# An antibody Fv against cytochrome c

## The starting interface

The starting design was an antibody Fv modelled against cytochrome c from Alphaproteobacteria. All structures and binding outcomes here came from computation, and none was measured.

Target sequence: MLAVQRGETIVQTYCSQCHAVGKTGSSPLSAAPPLRDLHKRYPVEHLEEAFAEGIYTGHPEMPRFEFEPDQIDDLIAYLKSLE

Starting design: VH: EVQLVESGAEVVKPGASVKMSCKASGYTFTAYLMHWIKQTPGQGLEWIGAIYPYDGKTSYTQKFKVKATLTSDKSSSTAYMQLSSLTSEDSAVYFCARSGFILAFLFDYWGQGTSVTVSS VL: DIVMTQSPASLTVSLGQRATISCRASKSDPNSPIDFLHWYQQRPGQPPKLLIYLVSNLVSGVPARFNGSGSGTDFTLNIHPVEEEDAATYYCQHLYGASVTFGSGTKLEIK

The two are predicted to dock like this:
Amino acid sequence: MLAVQRGETIVQTYCSQCHAVGKTGSSPLSAAPPLRDLHKRYPVEHLEEAFAEGIYTGHPEMPRFEFEPDQIDDLIAYLKSLE
Amino acid sequence: EVQLVESGAEVVKPGASVKMSCKASGYTFTAYLMHWIKQTPGQGLEWIGAIYPYDGKTSYTQKFKVKATLTSDKSSSTAYMQLSSLTSEDSAVYFCARSGFILAFLFDYWGQGTSVTVSS
Amino acid sequence: DIVMTQSPASLTVSLGQRATISCRASKSDPNSPIDFLHWYQQRPGQPPKLLIYLVSNLVSGVPARFNGSGSGTDFTLNIHPVEEEDAATYYCQHLYGASVTFGSGTKLEIK
């Protein structure tokens, strides 16, 4: 699925330094939960808001991230594929 | 607005312990990591560790794994750090700092710092 | 282990001139598409403040006279034109894996 593939690229690029990003493995930063476990804490819809708040308070567009609504959708599609 | 308010300065004797606090407001406390950073004139900024308030899981730099204990209280949106067996080398300013969930080491908001002075 | 070498340790610049601060990492991941390199400003008696994230992106509200650049192992913070409020110590921060390293700091003074 192309959305899942694009989402995997996003998590590998931005998340993998600290999080386990696949179906198995431990996070490099032990305080950072594996991405596959996020659904246990939040409905996926609530994660969309946390991504916006967690990166940029008051600044929704960032050239280097390009986290447009489409990219957040891809990210969410990937996270769902890990369930 | 996001705010991190730390507890006041501490003057303590060698061998004692100190517990400092960082009260968070203006955001969902359990959705972000909370970090602690030590600042000294000779060693600059050193990352101590982090806690995820949602489940209390922690990470520490090896240097601080025995020295520091990180905890949090979700109901009061407060993170804590306890330093044990204090020596003069622990005299420093200690900051709490928040990071986002995805970029875990991007410290976008910092507390004002807690000064700890260990004197004999 | 990554060593971050920040230079100069101290810098005095005339009002309106350019300040250039360098940060060098002992290694980088050549296969990573981005560099996790950030810059902080710390004015006397205040906590550090995030200025620039991921090499070159200004935090909202940071003046355009701040500019970050670089890649791989070599990174630069430029301030031009320098203003009196810029007197501070500047730190770079690098992330490789879960290993966080701060530069040793550069104290900027305005004359």

Numbering is sequential along each chain. Binder residues are labelled VH or VL, and unlabelled residues belong to the target.

CDR-H3 lay against C15, C18, H19 and nearby hydrophobic residues. CDR-H2 reached from the L29–A31 loop to R41, where VH D55 formed a salt bridge. VL covered T13, Y14 and Q17, along with M62 and F65. Each variant was made from and compared with the baseline, the best design so far, which was initially this one.

## CDR-H2 and the surrounding loops

The first variant combined S to D at VH position 59 with L to I at VL position 54 and G to Y at VL position 97. The predicted effect was negative. VH S59 had hydrogen-bonded to S30 and A31, VL L54 had touched F65, and the VL G97 backbone had bonded to Q17. The variant could not be placed reliably, leaving the cause unknown.

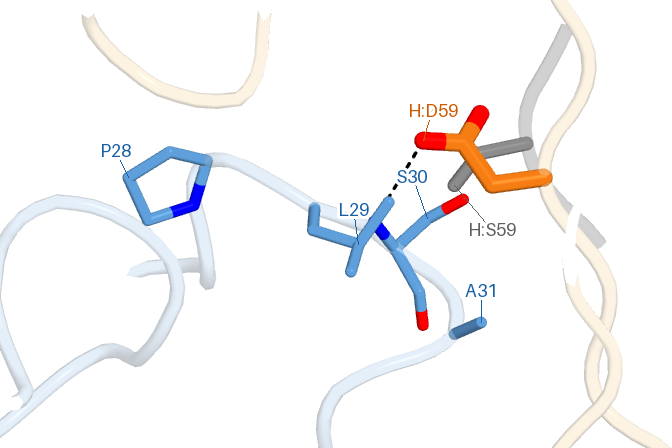
S to D at VH position 59 near target P28–A31, with the old side chain gray, the new one orange and target residues blue. The close-ups each come from a single predicted structure, whose polar contacts are dashed; only those that persist from model to model count as bonds in the text.

Next came L to I at VH position 33, A to W at VH position 104 and L to W at VL position 54, with a negative predicted effect. The original residues had rested on A31, C18 and F65, respectively. No dependable pose emerged, though two bulky tryptophans may have crowded the interface.

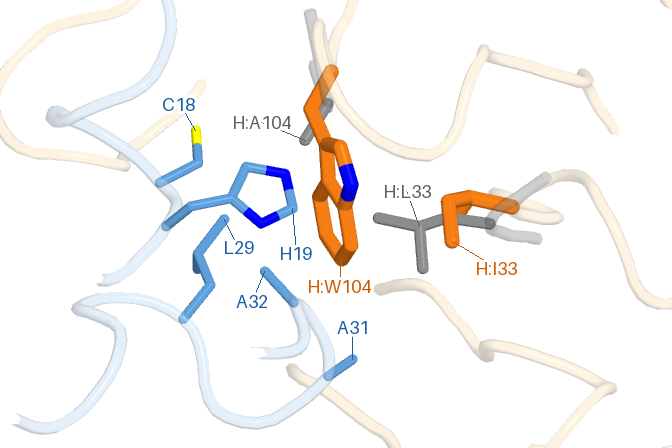
A to W at VH position 104 and L to I at VH position 33, with target C18, H19, L29, A31 and A32.

Three VH mutations followed: A to L at position 31, Y to D at position 52 and Y to W at position 54. Their predicted effect was positive. The longer VH L31 packed against Y42, which alanine had only grazed. VH D52 replaced aromatic contact with P33 and R41 by a salt bridge to R41, while VH W54 kept a ring against that arginine. Opposite charge and an aromatic face both suit arginine, which may explain the gain. All three entered the baseline.

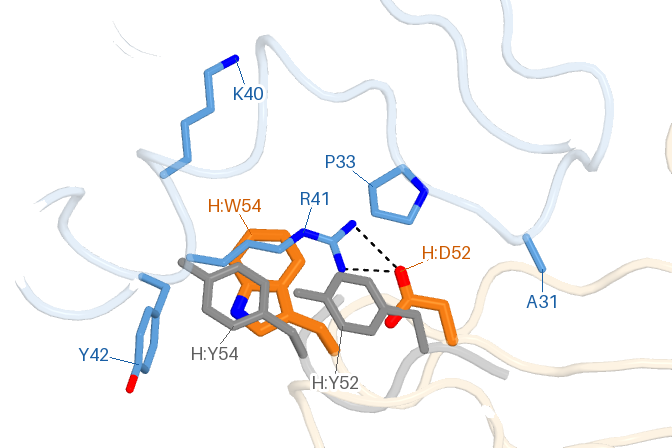
Y to D at VH position 52 and Y to W at VH position 54, with target P33, R41 and Y42.

For W to Q at VH position 54, A to F at VH position 104 and F to Q at VL position 36, the predicted effect was negative. VH Q54 still met R41, and VH F104 reached beyond C18 to L29, A31 and A32, but VL Q36 largely let go of Y14 and Q17. The pose moved and the VH D55 salt bridge broke, so the larger side chain may have displaced its neighbours.

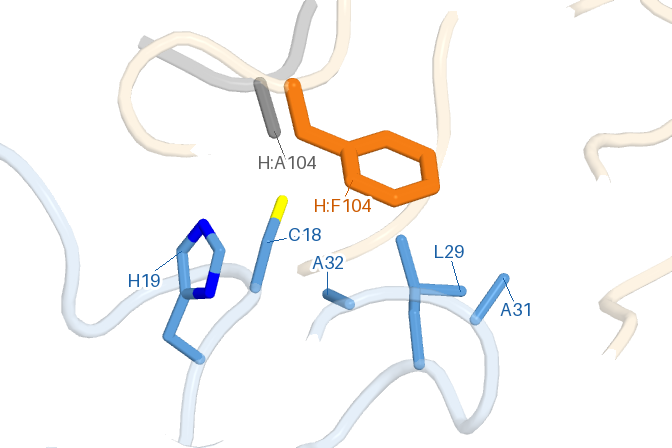
A to F at VH position 104, with target C18, L29, A31 and A32.

In VL, Y to R at position 53 and L to A at position 54 had a negative predicted effect. VL R53 gained contact with M62 and P63, but VL A54 no longer reached Y14 as leucine now did, and VH L103 also left that ring. Reduced hydrophobic cover on Y14 was a plausible cause.

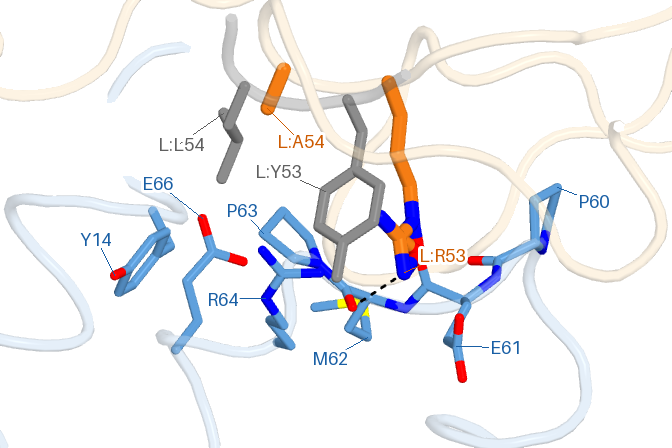
Y to R at VL position 53 and L to A at VL position 54, with target Y14, M62 and P63.

## CDR-H3 and the edges of the site

A variant carried G to P at VH position 100, D to V at VH position 108 and L to Y at VL position 58. The predicted effect was positive. None of these sites had held the target before, and afterwards VH P100 only brushed E53 and VL Y58 only brushed Y56–G58. However, the pose shifted: VH R98 formed a salt bridge with E53, and VH F101 gave up its backbone bond to H19 and gained L47. Proline may have stiffened the loop, and removing an acid may have freed VH R98. The set became the baseline.

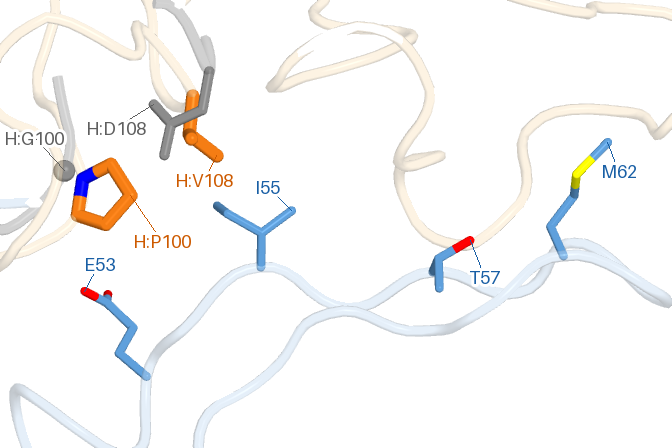
D to V at VH position 108 and G to P at VH position 100, with target E53, I55, T57 and M62.

D to W at VH position 55, L to P at VH position 103 and I to T at VL position 34 gave a strongly negative predicted effect. VH W55 still touched R41 but could not form a salt bridge. VH P103 met F65 instead of Y14, and the more polar VL T34 lost Y14 and scarcely reached T13. Charge pairing and hydrophobic burial probably both suffered.

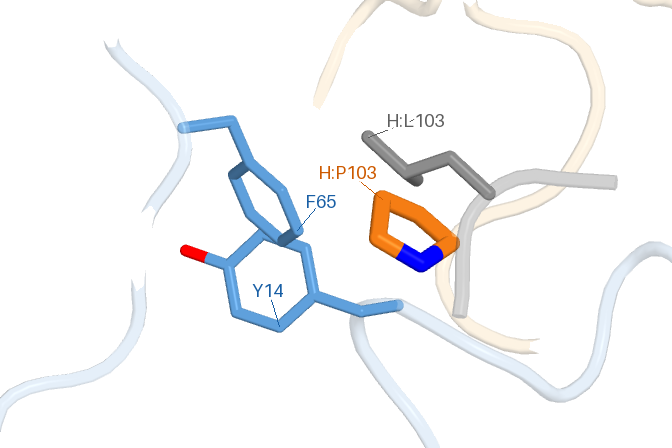
L to P at VH position 103, with target Y14 and F65.

With W to F at VH position 54, S to L at VL position 32 and A to S at VL position 98, the predicted effect was negative. The smaller VH ring kept R41 but lost Y42, while VL L32 packed on Q17 more fully than serine had. VL S98 retained P28 and L29, although a hydroxyl may suit that nonpolar surface less than a methyl group.

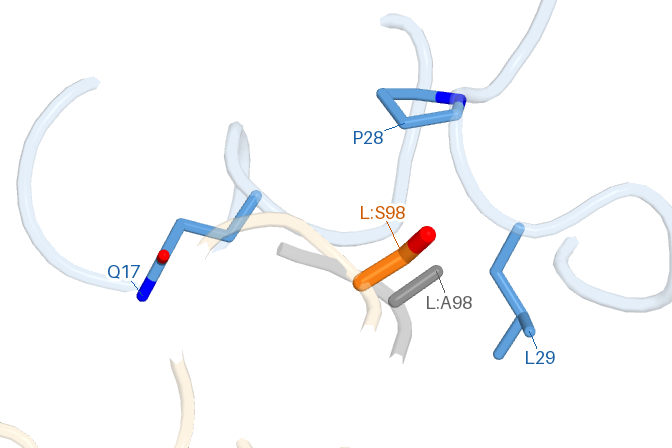
A to S at VL position 98, with target Q17, P28 and L29.

## CDR-H1, CDR-L2 and the contact loops

Changing VH by Y to I at position 32, L to F at position 33 and S to Y at position 59 had a strongly negative predicted effect. VH Y32 had hydrogen-bonded to E53, which an isoleucine side chain cannot do, and the other two residues had sat against the L29–A32 loop. With no trustworthy pose, crowding by the new rings remained a guess.

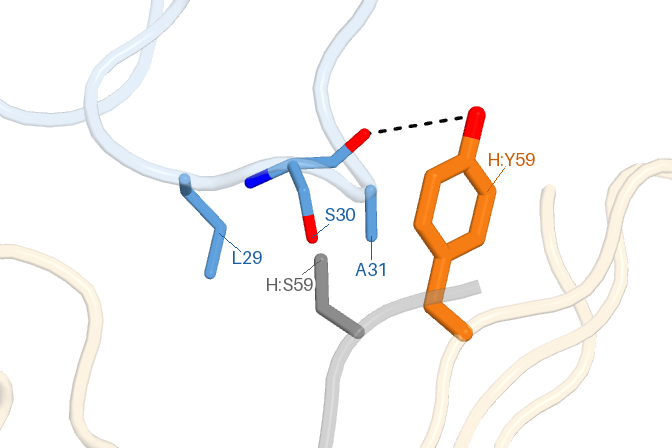
S to Y at VH position 59, with target L29, S30 and A31.

Another variant had three VL mutations: Y to L at position 53, Y to D at position 58 and S to A at position 60. The predicted effect was negative. VL L53 kept F65 but lost the tyrosine's hydrogen bonds to the I55 and F65 backbone. VL D58 and VL A60 both lost touch with Y56. This edge probably benefited from tyrosine's reach and hydroxyl group.

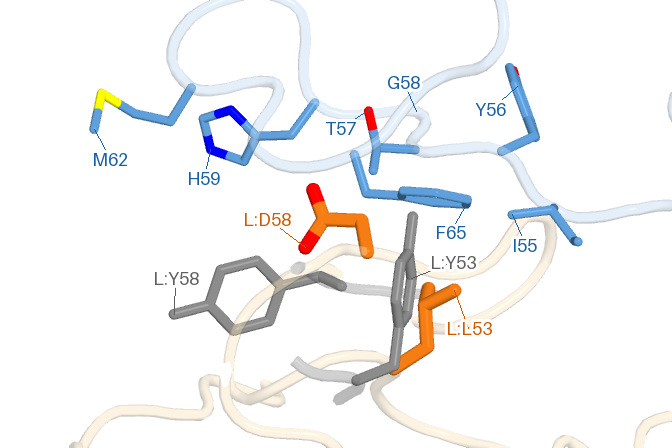
Y to L at VL position 53 and Y to D at VL position 58, with target I55–H59 and F65.

Pairing L to I at VH position 33 with Y to L at VL position 58 produced a strongly negative predicted effect. Leucine had packed on A31 and A32, whereas VH I33 only skimmed A31 and P33, and VL L58 lost the tyrosine's light contact. The Fv shifted, parting VH W47 from L29 and VH Y32 from E53. Isoleucine branches closer to the backbone and may have fitted poorly.

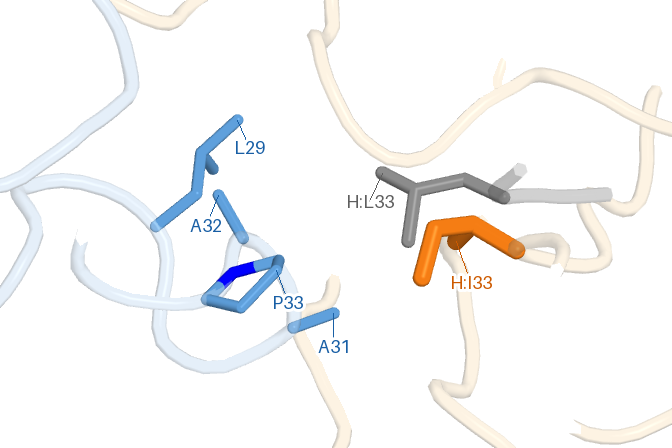
L to I at VH position 33, with target L29, A31, A32 and P33.

L to V at VH position 106 accompanied G to E at VL position 97 and A to K at VL position 98. Here the predicted effect was strongly negative. The VH site stayed out of contact. As the pose changed, VL E97 lost glycine's backbone bond to Q17, and VL K98 kept P28 but lost L29. Long, charged side chains seemed ill suited to this close approach.

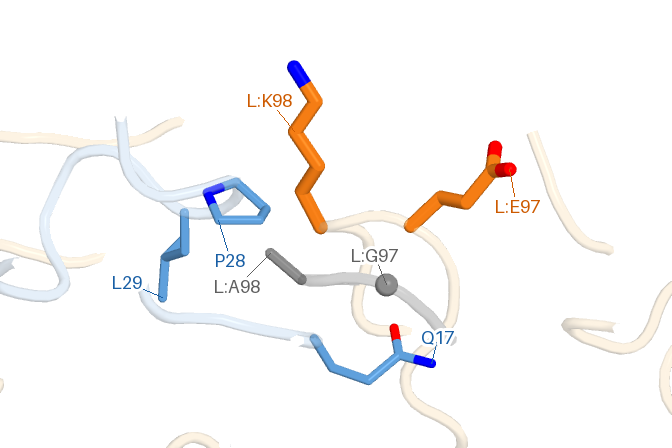
A to K at VL position 98 and G to E at VL position 97, with target Q17, P28 and L29.

For S to D at VH position 59, L to P at VH position 103 and S to F at VL position 32, the predicted effect was strongly negative. VH D59 kept a bond to the S30 backbone but lost those to its side chain and to A31, plausibly because aspartate cannot donate hydrogen bonds as serine does. VH P103 again traded Y14 for F65. VL F32 gained packing on Q17, but the pose moved and the E53 salt bridge disappeared.

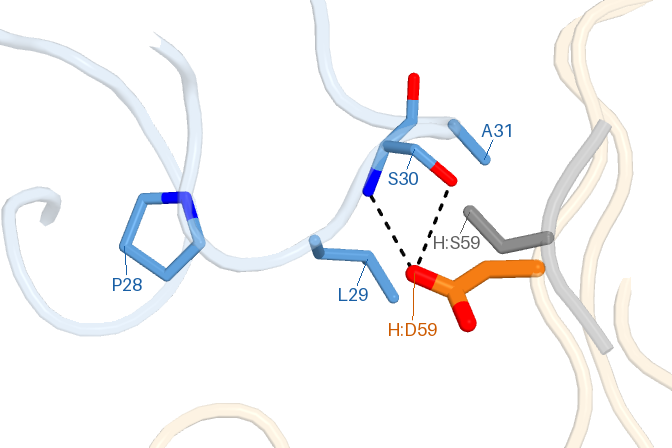
S to D at VH position 59, with target P28, L29, S30 and A31.

## The Q17 region and the hydrophobic centre

Two VL mutations, D to N at position 29 and V to A at position 100, had a positive predicted effect. VL N29 hydrogen-bonded to Q17 as aspartate had, and VL position 100 remained away from the target. Elsewhere, VH I102 moved from Y14 and F67 to H19 and L35, and VH Y32 lost its bond to E53. The mutated residues' own contacts did not explain the gain. Both were carried into the baseline.

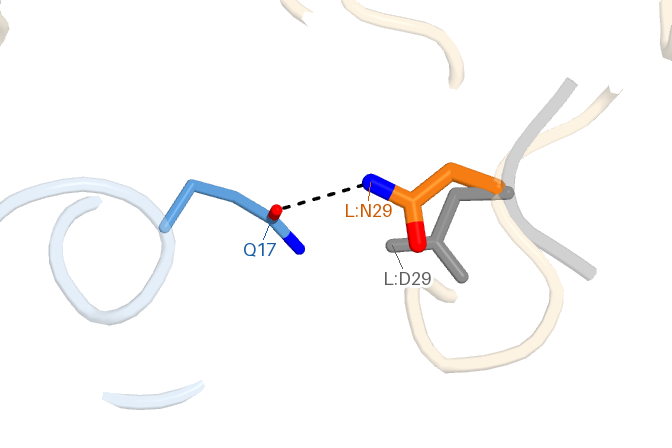
D to N at VL position 29, with target Q17.

F to V at VH position 101, I to N at VH position 102 and F to W at VL position 36 followed, and the predicted effect was strongly negative. VH V101 left L47, A50 and F51 for H19 and P33. The polar VH N102 made only faint contact where isoleucine had packed on C15, H19, L35 and F51. VL W36 kept Y14 but lost Q17. Poorer filling of the hydrophobic centre was a likely cause.

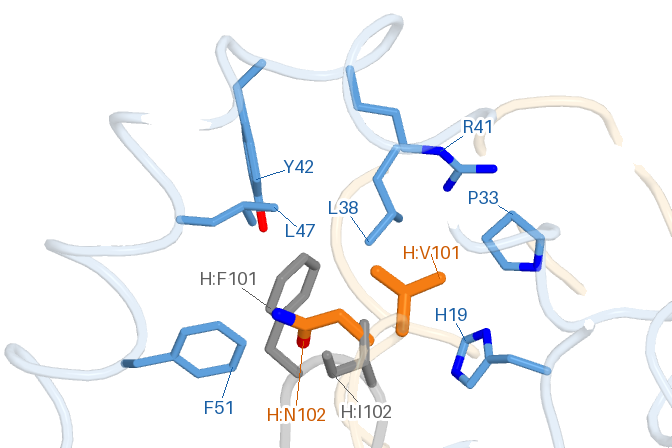
F to V at VH position 101 and I to N at VH position 102, with target H19, P33, L47 and F51 and the old binder laid onto the new pose.

A variant with L to S at VH position 31, T to Q at VH position 58 and I to V at VL position 34 gave a strongly negative predicted effect. VH Q58 preserved the backbone bond to S30, and VL V34 still met T13 and Y14. VH S31, however, hardly reached Y42, and VH T28 and VH T30 lost that residue too, suggesting that leucine had anchored CDR-H1. The E53 salt bridge also broke.

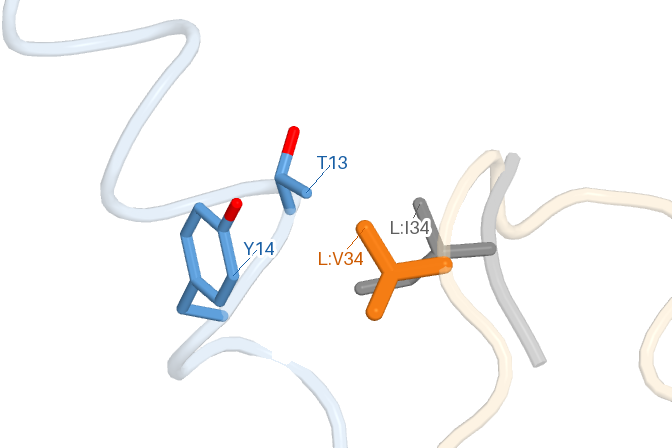
I to V at VL position 34, with target T13 and Y14.

K to S at VH position 57, V to M at VL position 59 and L to M at VL position 95 had a negative predicted effect. VH S57 settled against A31, which lysine had only grazed, and VL M59 kept P63. VL M95 held Q17 but lost C18, while VH I102 left H19 and L35 and VL N29 lost its Q17 bond. Flexible methionine may have supported this region less well than leucine.

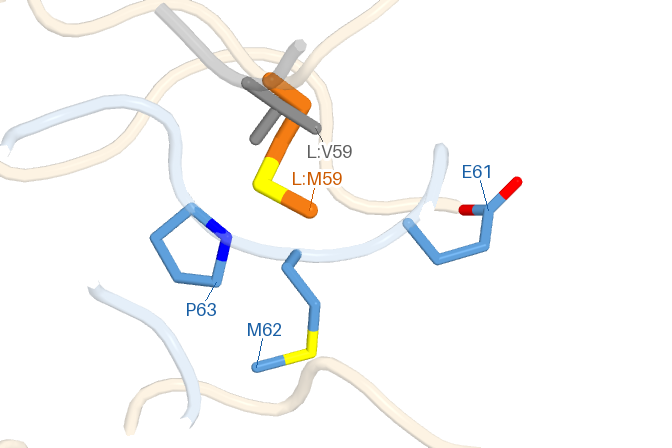
V to M at VL position 59, with target E61, M62 and P63.

For W to E at VH position 54, S to Y at VH position 59 and S to M at VL position 60, the predicted effect was strongly negative. The mutations removed the ring against R41, the serine bonded to S30 and A31, and a serine lying loosely near P60, M62 and R64. No reliable pose was found, so any pairing of glutamate with R41 could not be judged.

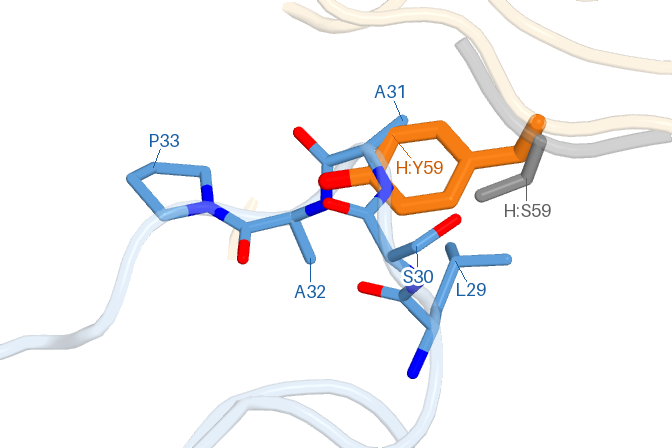
S to Y at VH position 59, with target L29–P33 and the variant laid onto the earlier design's pose.

## The overall design and the target's preferences

The best design was the baseline reached with the mutations at VL positions 29 and 100. It also retained the new VH L31, D52, W54, P100 and V108, and VL Y58. Its interface was confidently modelled, and the predicted effect relative to the start was strongly positive.

Final design: VH: EVQLVESGAEVVKPGASVKMSCKASGYTFTLYLMHWIKQTPGQGLEWIGAIDPWDGKTSYTQKFKVKATLTSDKSSSTAYMQLSSLTSEDSAVYFCARSPFILAFLFVYWGQGTSVTVSS VL: DIVMTQSPASLTVSLGQRATISCRASKSNPNSPIDFLHWYQQRPGQPPKLLIYLVSNYVSGVPARFNGSGSGTDFTLNIHPVEEEDAATYYCQHLYGASATFGSGTKLEIK

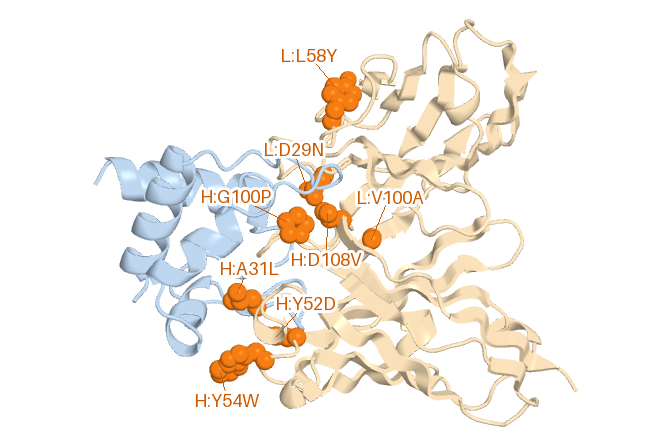
The final complex, with the target pale blue, the binder pale orange and side chains that differ from the start as orange spheres.

Because mutations always came in groups, single-residue preferences remained inferences. The predictions favored a hydrophobic centre, with an aromatic at VH position 101 against L47, A50 and F51 and an aliphatic residue at VH position 102 against C15, H19 and L35. Around it, they favored acids at VH positions 52 and 55 plus VH W54 for R41, a basic VH R98 for E53, and VH L31 for Y42. Y14 was best covered by nonpolar VH L103 and VL I34, F36 and L54, while VL N29 hydrogen-bonded to Q17 and VL Y53 to the backbone near F65.

Along the P28–A32 loop and C18, the predictions favored a close fit: the small hydrogen-bonding VH S59, leucine at VH position 33, and alanines at VH position 104 and VL position 98. They weighed against adding bulk or charge there, replacing VL G97, putting proline at VH position 103, and making the hydrophobic anchors smaller or more polar.